Biochemist: This site mixes glutamates with exposed hydrophobic side chains, so a binder must cover greasy surface without stranding a charge. The target is an Andreprevotia antitoxin Xre/MbcA/ParS-like toxin-binding domain-containing protein, possibly just one domain of it.

Target: MAHHLKILRIAQELDEQLADQPELRAELMMLAENAPHELLPWLNVVEHAESVLGDLHSAVAWFRNPESTLNGATPASLLYQPDGVELAQTILTKMQQKKRF

Starting nanobody, numbered sequentially along the chain: QVQLVESGGGLVQAGGSLRLSCAASGFTVSSARMWWYRQAPGKEREWVAAISYDGGSTWYADSVKGRFTISRDNAKNTVYLQMNSLKPEDTAVYYCNVRLFEGGTGVQNYWGQGTQVTVSA

Computed backbone of the complex, before any changes:
């Protein structure tokens, strides 16, 4: 299934881009190992971000960097909010709509 | 004003059981991953157990697997740690913990005051 290859590529990119955010990296690893069903909707978010931003590297960069619609918090902060997937998808949908203009 | 208040600690003989409670206010426990940590004298705080947002996944440190069970009661906004087959090595102050996204202030980490568990040989 394409799921396995996508997860591996995402993990490699996270390992590269989250070296300076060890607590976030540790949280994602703990969830991947122990509660993968909480990460499945986030795989859809990453796929959406990849579609909007052009590649996986850019999607992970968006995830870890300040987002203006979150008043400078990162999309990764939404891991700590139960409606976080919905909010992340809304941000990406609005970005996608702007690109079409 | 997020608060976590642990209770249920005490003195118990090895092989005994205790149930710890973490009463939460200022947020809804079904809205967050909830964690138990412990700290023995002279040691660093260590993770013990966690429960997912929907309660569908629980996970444990190897040292407590099979003996401890984390659970929650959403109606009481309370998380529990059922500790069975207690050992002297389980002696520690037990803390519950939550990390919450709070908008512009980012992710905030909240701890309770702790409850002492002492397991005598």
């Amino acid at each position: 299934m394409a799921h396995h290859l996508k997860i591996l590529r995402i993990a490699q990119e996270l390992d590269e881009q989250l070296a300076d955010q060890p607590e976030l990296r540790a949280e994602l690893m703990m969830l991947a190992e122990n509660a993968p069903h909480e990460l499945l909707p986030w795989l859809n978010v990453v796929e959406h971000a990849e579609s909007v931003l052009g590649d996986l590297h850019s999607a992970v960069a968006w995830f870890r960097n300040p987002e203006s619609t979150l008043n400078g918090a990162t999309p990764a902060s939404l891991l700590y909010q139960p409606d976080g997937v919905e909010l992340a998808q809304t941000i990406l949908t609005k970005m996608q709509q702007k690109k079409r203009f | 004003q997020v608060q976590l208040v642990e209770s249920g600690g005490g003195l118990v003989q090895a092989g005994g059981s205790l149930r710890l409670s973490c009463a939460a206010s200022g947020f809804t426990v079904s809205s967050a991953r909830m964690w138990w940590y412990r700290q023995a004298p002279g040691k660093e705080r260590e993770w013990v157990a966690a429960i997912s947002y929907d309660g569908g996944s629980t996970w444990y440190a190897d040292s407590v697997k099979g003996r401890f069970t984390i659970s929650r009661d959403n109606a009481k906004n309370t998380v529990y740690l059922q500790m069975n087959s207690l050992k002297p090595e389980d002696t520690a102050v037990y803390y519950c913990n939550v990390r919450l996204f709070e908008g512009g202030t980012g992710v905030q980490n909240y701890w309770g005051q702790g409850t002492q568990v002492t397991v005598s040989a």

Structural biologist: Every complex here is a model, and every binding outcome a prediction rather than a measurement. Each trial alters the best design so far, the parent.

Biochemist: The first trial is W35Y+Y53F. In CDR1, W35 lies against target E27 and M30. In CDR2, Y53 touches target E38 and P82, hydrogen-bonding to E38 and the L79 and Q81 backbone. How does predicted affinity change?

Structural biologist: It rises, making this the parent. Y35 hydrogen-bonds to target E27 and keeps M30, while F53 settles against Y80, Q81 and P82. Binder D54 also no longer sits near the like-charged target E38. The hydroxyl may be more useful at 35 than at 53, though neither substitution is tested alone.

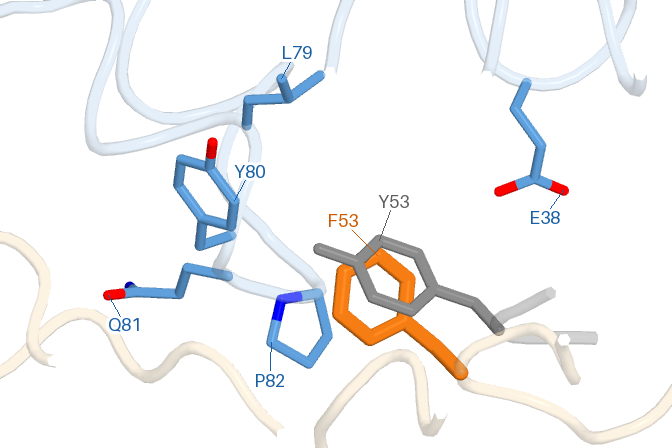
Y53F beside target E38 and L79 to P82, with the old side chain gray, the new orange and target residues blue. Only one of the repeated predictions is pictured each time, with dashes for its possible hydrogen bonds; only those that persist from model to model count as bonds in the text.

Biochemist: F53Y+S57R changes that ring and a CDR2 serine hydrogen-bonded to target H37. What would you anticipate for binding?

Structural biologist: A large predicted decline, with no reliable pose. Arginine may be too bulky beside H37, or the restored hydroxyl may cost something.

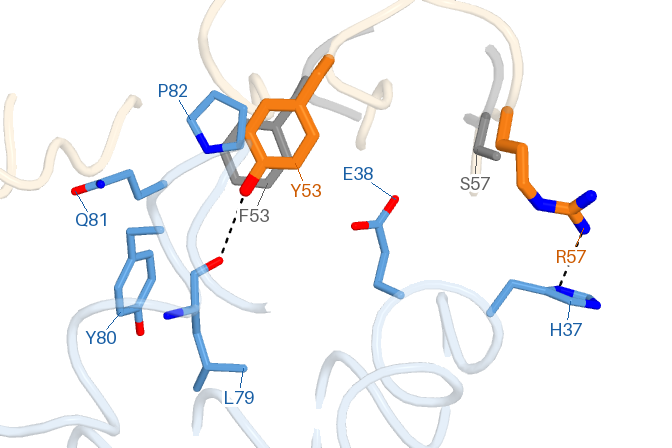
F53Y+S57R near target H37, E38 and Y80 to P82.

Biochemist: In CDR3, R99 forms a salt bridge with target E27 and rests on Y80, while G104 grazes L70 and N71. Does R99N+G104E strengthen or weaken the modelled complex?

Structural biologist: Neither, so the parent stays. N99 hydrogen-bonds to target E27, E104 finds no lasting partner, and binder V107 gains target E23 and L24. A positive charge at 99 therefore seems dispensable.

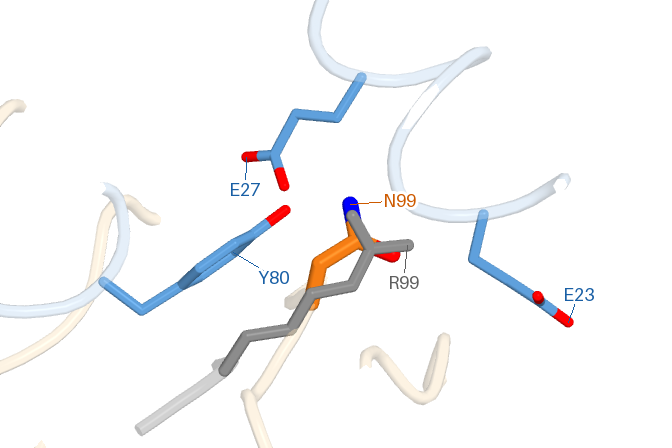
R99N with target E23, E27 and Y80.

Biochemist: S31H+F53W+R99G alters F53, R99 and a CDR1 serine that brushes target Y80 and P82. What happens to predicted affinity?

Structural biologist: It falls steeply. H31 stays peripheral, W53 adds target L79, and binder R33 gains a salt bridge to E27. But G99 loses E27 and scarcely reaches Y80, so the missing side chain may leave a gap.

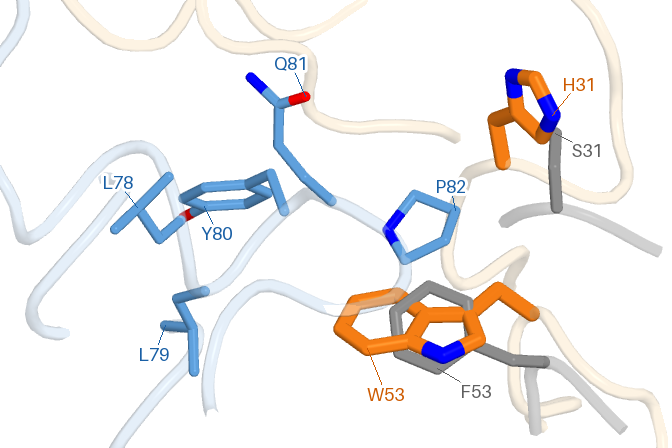
F53W and S31H beside target L78 to P82.

Biochemist: Y35N+F53G+F101K replaces the rings at 35 and 53, plus CDR3's F101, which contacts target A73, S77, L78 and Q81. Your expectation for binding?

Structural biologist: A severe predicted decline, and no convincing placement. Removing so much aromatic surface probably undoes the packing, with no way to apportion blame.

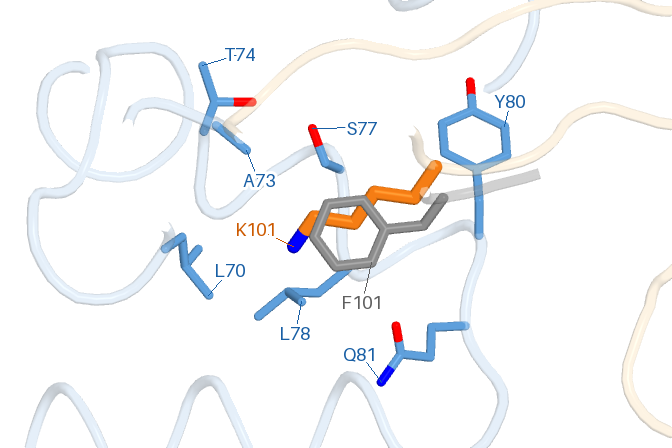
F101K, overlaid on the parent's pose, near target A73, S77, L78 and Q81.

Biochemist: Y35Q+F53T+F101L swaps the same rings, from target E27, P82 and S77 respectively. Is the modelled complex stronger or weaker?

Structural biologist: Much weaker, with an uncertain pose. Glutamine can hydrogen-bond and leucine is hydrophobic, but this set offers no flat faces, which may matter here.

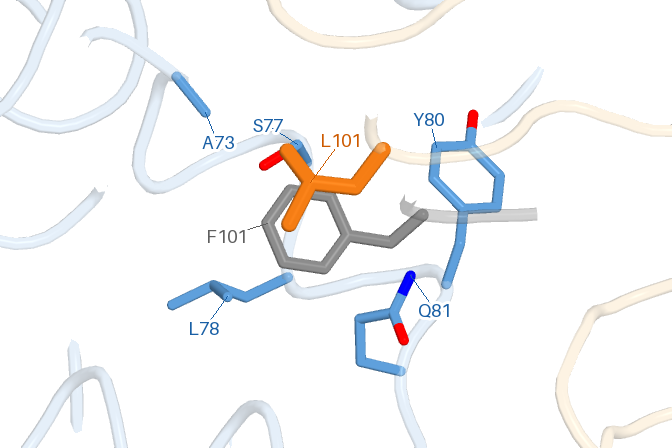
F101L near target A73, S77, L78 and Y80.

Biochemist: CDR1's R33 pairs with target E38, touches L31 and hydrogen-bonds to the L79 backbone. F53 adjoins Y80. How does R33Y+F53W affect predicted affinity?

Structural biologist: It drops sharply, and no dependable pose emerges. Tyrosine cannot balance E38's charge, a plausible cause, although the larger ring at 53 may contribute.

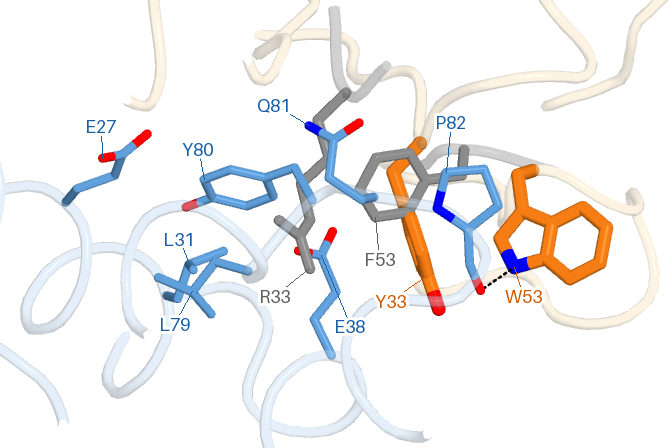
R33Y+F53W among target E27, L31, E38 and L79 to P82.

Biochemist: Y35W+F53W+F101L revisits the rings by target E27, P82 and S77. What outcome would you expect?

Structural biologist: A large decline in predicted binding. W35 contacts target M30 and L31 but loses the E27 hydrogen bond, W53 loses Y80, and L101 retains only S77. These positions seem to need more than hydrophobicity.

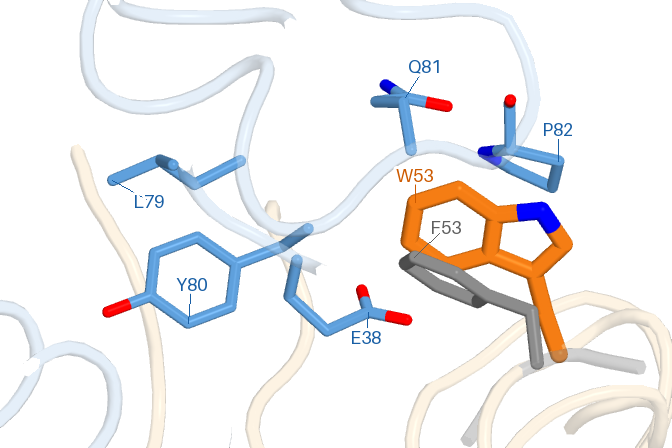
F53W beside target E38 and L79 to P82.

Biochemist: F53Y+G106L changes the ring on target Y80 to P82 and a CDR3 glycine skimming A73. Does that strengthen the predicted complex?

Structural biologist: It weakens it greatly, leaving the pose unresolved. Leucine might crowd the target or restrict the loop. The starting design does dock with Y53, so the hydroxyl alone is a doubtful explanation.

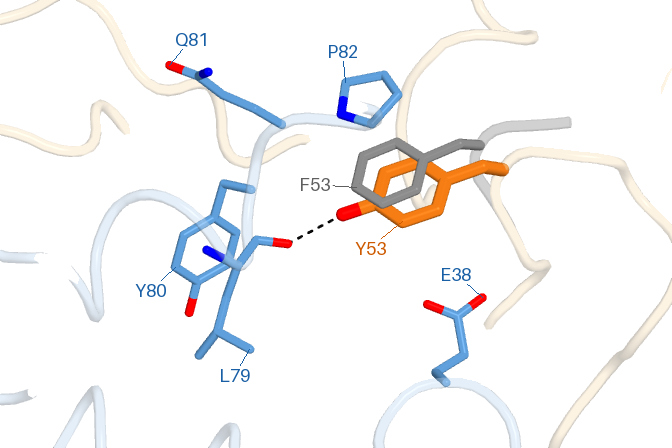
F53Y with target E38 and L79 to P82.

Biochemist: R99Y+F101W+T105K is all CDR3. R99 pairs with target E27, F101 lies along A73, S77, L78 and Q81, and T105 has no stable contact. Where does predicted affinity go?

Structural biologist: It rises, and this becomes the parent. Y99 packs against target E23 and E27, W101 covers A76, S77 and Y80, and K105 makes no lasting contact. Binder R33 now bridges both E27 and E38, and Y35 gains target L31. Broad rings probably suit these helix surfaces while R33 handles the charge, but no single substitution can take the credit.

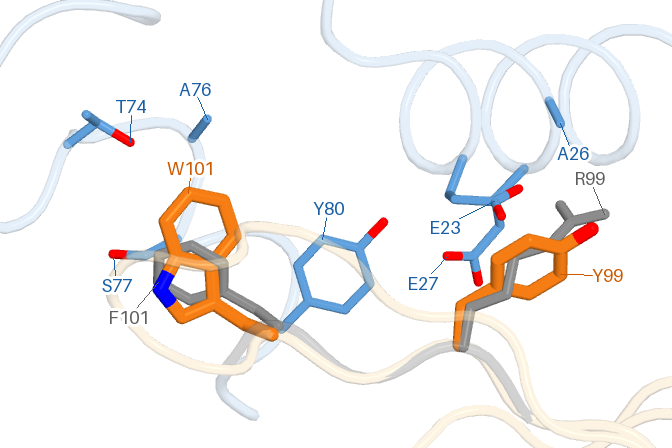
F101W and R99Y by target E23, E27, A76, S77 and Y80, with the old binder overlaid on the new pose.

Biochemist: R33V+W59V replaces that bridging arginine and a CDR2 tryptophan resting on target A35 and E38. What do you anticipate?

Structural biologist: A major predicted decline, without a credible pose. Short, neutral valines presumably supply neither the salt bridges nor the broad cover.

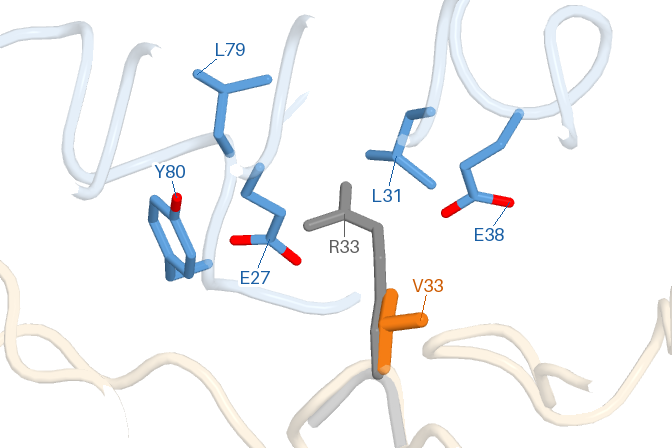
R33V, overlaid on the parent's pose, near target E27, L31, E38 and L79.

Biochemist: S31 lightly touches target Y80 and P82, and CDR2's S52 hydrogen-bonds to E38. Does S31W+S52R strengthen or weaken the modelled complex?

Structural biologist: It weakens it drastically, and the placement is unreliable. Arginine beside a glutamate sounds attractive, but binder R33 already pairs with E38, and there may be little room. W31 could also interfere.

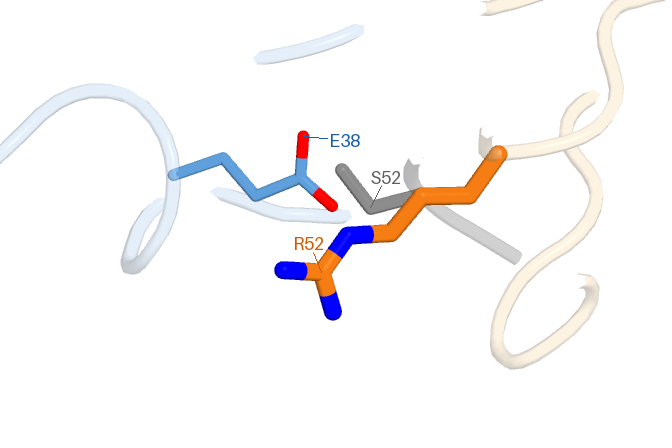
S52R beside target E38.

Biochemist: Y99H+W101Y changes the rings on target E23 and E27 and on A76, S77 and Y80. How does predicted affinity respond?

Structural biologist: It falls a long way. H99 trades both glutamates for target Y80, Y101 trades A76 for A73, and binder Y35 loses target L31. The smaller rings apparently fit differently, so aromatic character alone seems insufficient.

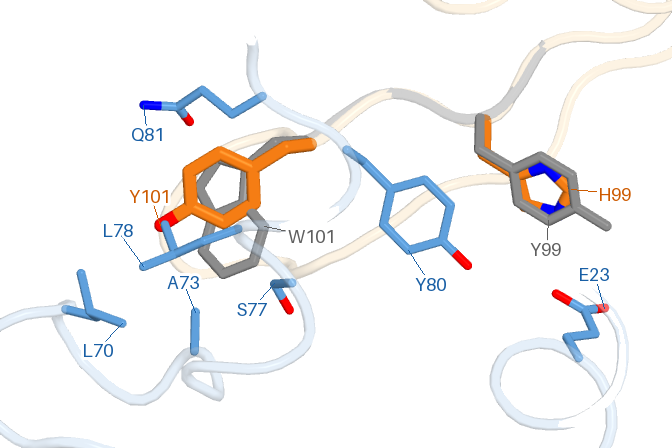
W101Y and Y99H near target E23, A73, S77 and Y80, with the old binder overlaid on the new pose.

Biochemist: R33K+F53W alters the arginine between target E27 and E38 and the ring against P82. What would you expect for binding?

Structural biologist: A steep predicted decline, with no trustworthy pose. Lysine keeps the charge but lacks arginine's forked array of hydrogen-bond donors, which may be needed to reach both acids and the L79 backbone. W53 again confounds the comparison.

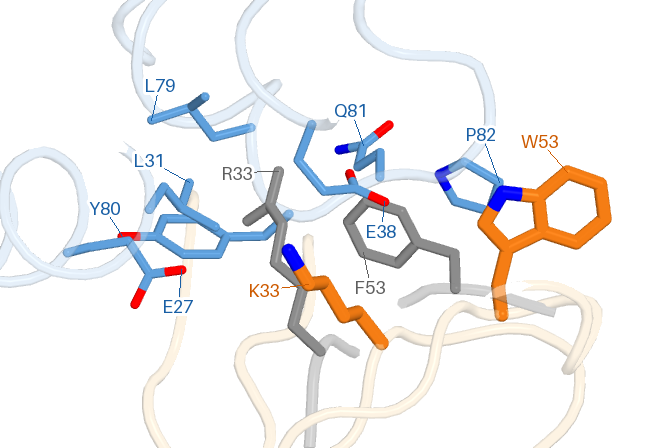
R33K+F53W among target E27, E38 and L79 to P82.

Biochemist: R33V+F53Y changes those same contacts with target E27, E38 and P82. Is the predicted complex stronger or weaker?

Structural biologist: Far weaker, and its geometry is uncertain. Every replacement of R33 leaves the pose in doubt, which suggests an anchoring role, though each comes with another substitution.

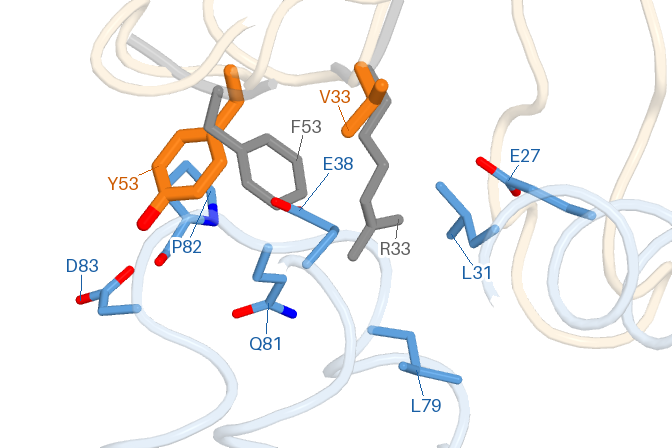
R33V+F53Y, overlaid on the parent's pose, near target E27, E38, L79 and P82.

Biochemist: S52R+V107G changes the serine bonded to target E38 and a CDR3 valine contacting E23, L24 and Y80. What is the effect on predicted affinity?

Structural biologist: It falls heavily, with no settled pose. Crowding at 52 is again plausible, and glycine would give up the valine's hydrophobic packing.

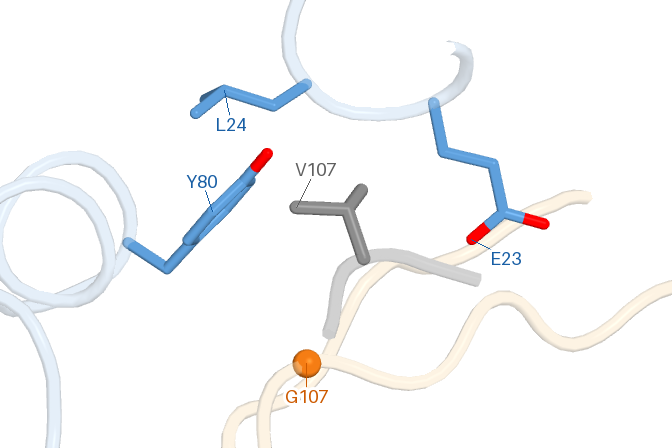
V107G with target E23, L24 and Y80.

Biochemist: S52V+F53W+V107T involves the residues on target E38, on Y80 to P82, and on E23 and L24. What would you anticipate?

Structural biologist: A large predicted decline. V52 loses the hydrogen bond and only grazes target E38, W53 keeps phenylalanine's partners, and T107 merely brushes S77. Binder W101 also loses target A76. A hydroxyl probably belongs beside the glutamate, and a nonpolar group beside L24.

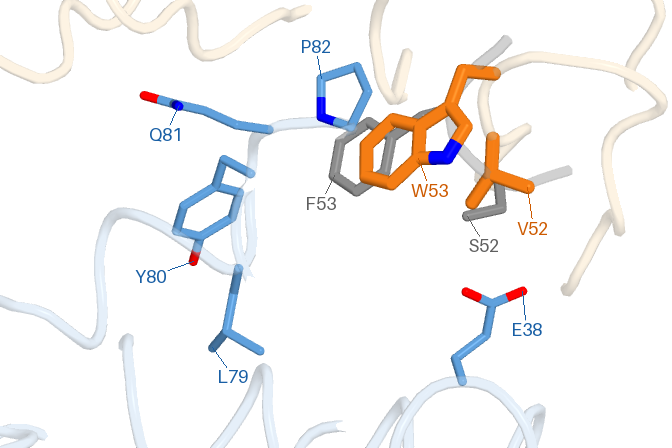
F53W and S52V near target E38 and L79 to P82.

Biochemist: Which design comes out best overall?

Structural biologist: The one carrying W35Y+Y53F+R99Y+F101W+T105K. Its modelled interface is confident, and it is predicted to bind far better than the start.

Sequence: QVQLVESGGGLVQAGGSLRLSCAASGFTVSSARMYWYRQAPGKEREWVAAISFDGGSTWYADSVKGRFTISRDNAKNTVYLQMNSLKPEDTAVYYCNVYLWEGGKGVQNYWGQGTQVTVSA

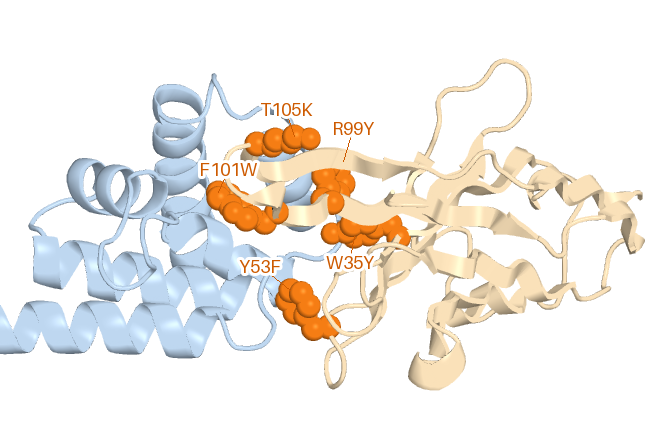
The whole final complex, target pale blue and binder pale orange, with side chains that differ from the start as orange spheres.

Biochemist: So what does this target want from a binder?

Structural biologist: The predictions favor a polar core surrounded by well-fitted rings. Binder R33 bridges target E27 and E38 and bonds to the L79 backbone, while the hydroxyls of Y35 and S52 serve E27 and E38 respectively. Around them, binder F53 covers target Y80 to P82, Y99 meets E23 and E27, and W101 spans A76, S77 and Y80. Framework W47 lies on target M30 and N34, W59 on A35 and E38, and the nonpolar V107 by L24.

They disfavor replacing R33, stripping or shrinking the rings, putting arginine at 52, and making 107 smaller or polar. Every variant with tryptophan at 53 also fares poorly. Because substitutions always come in groups, these preferences are inferences about each position.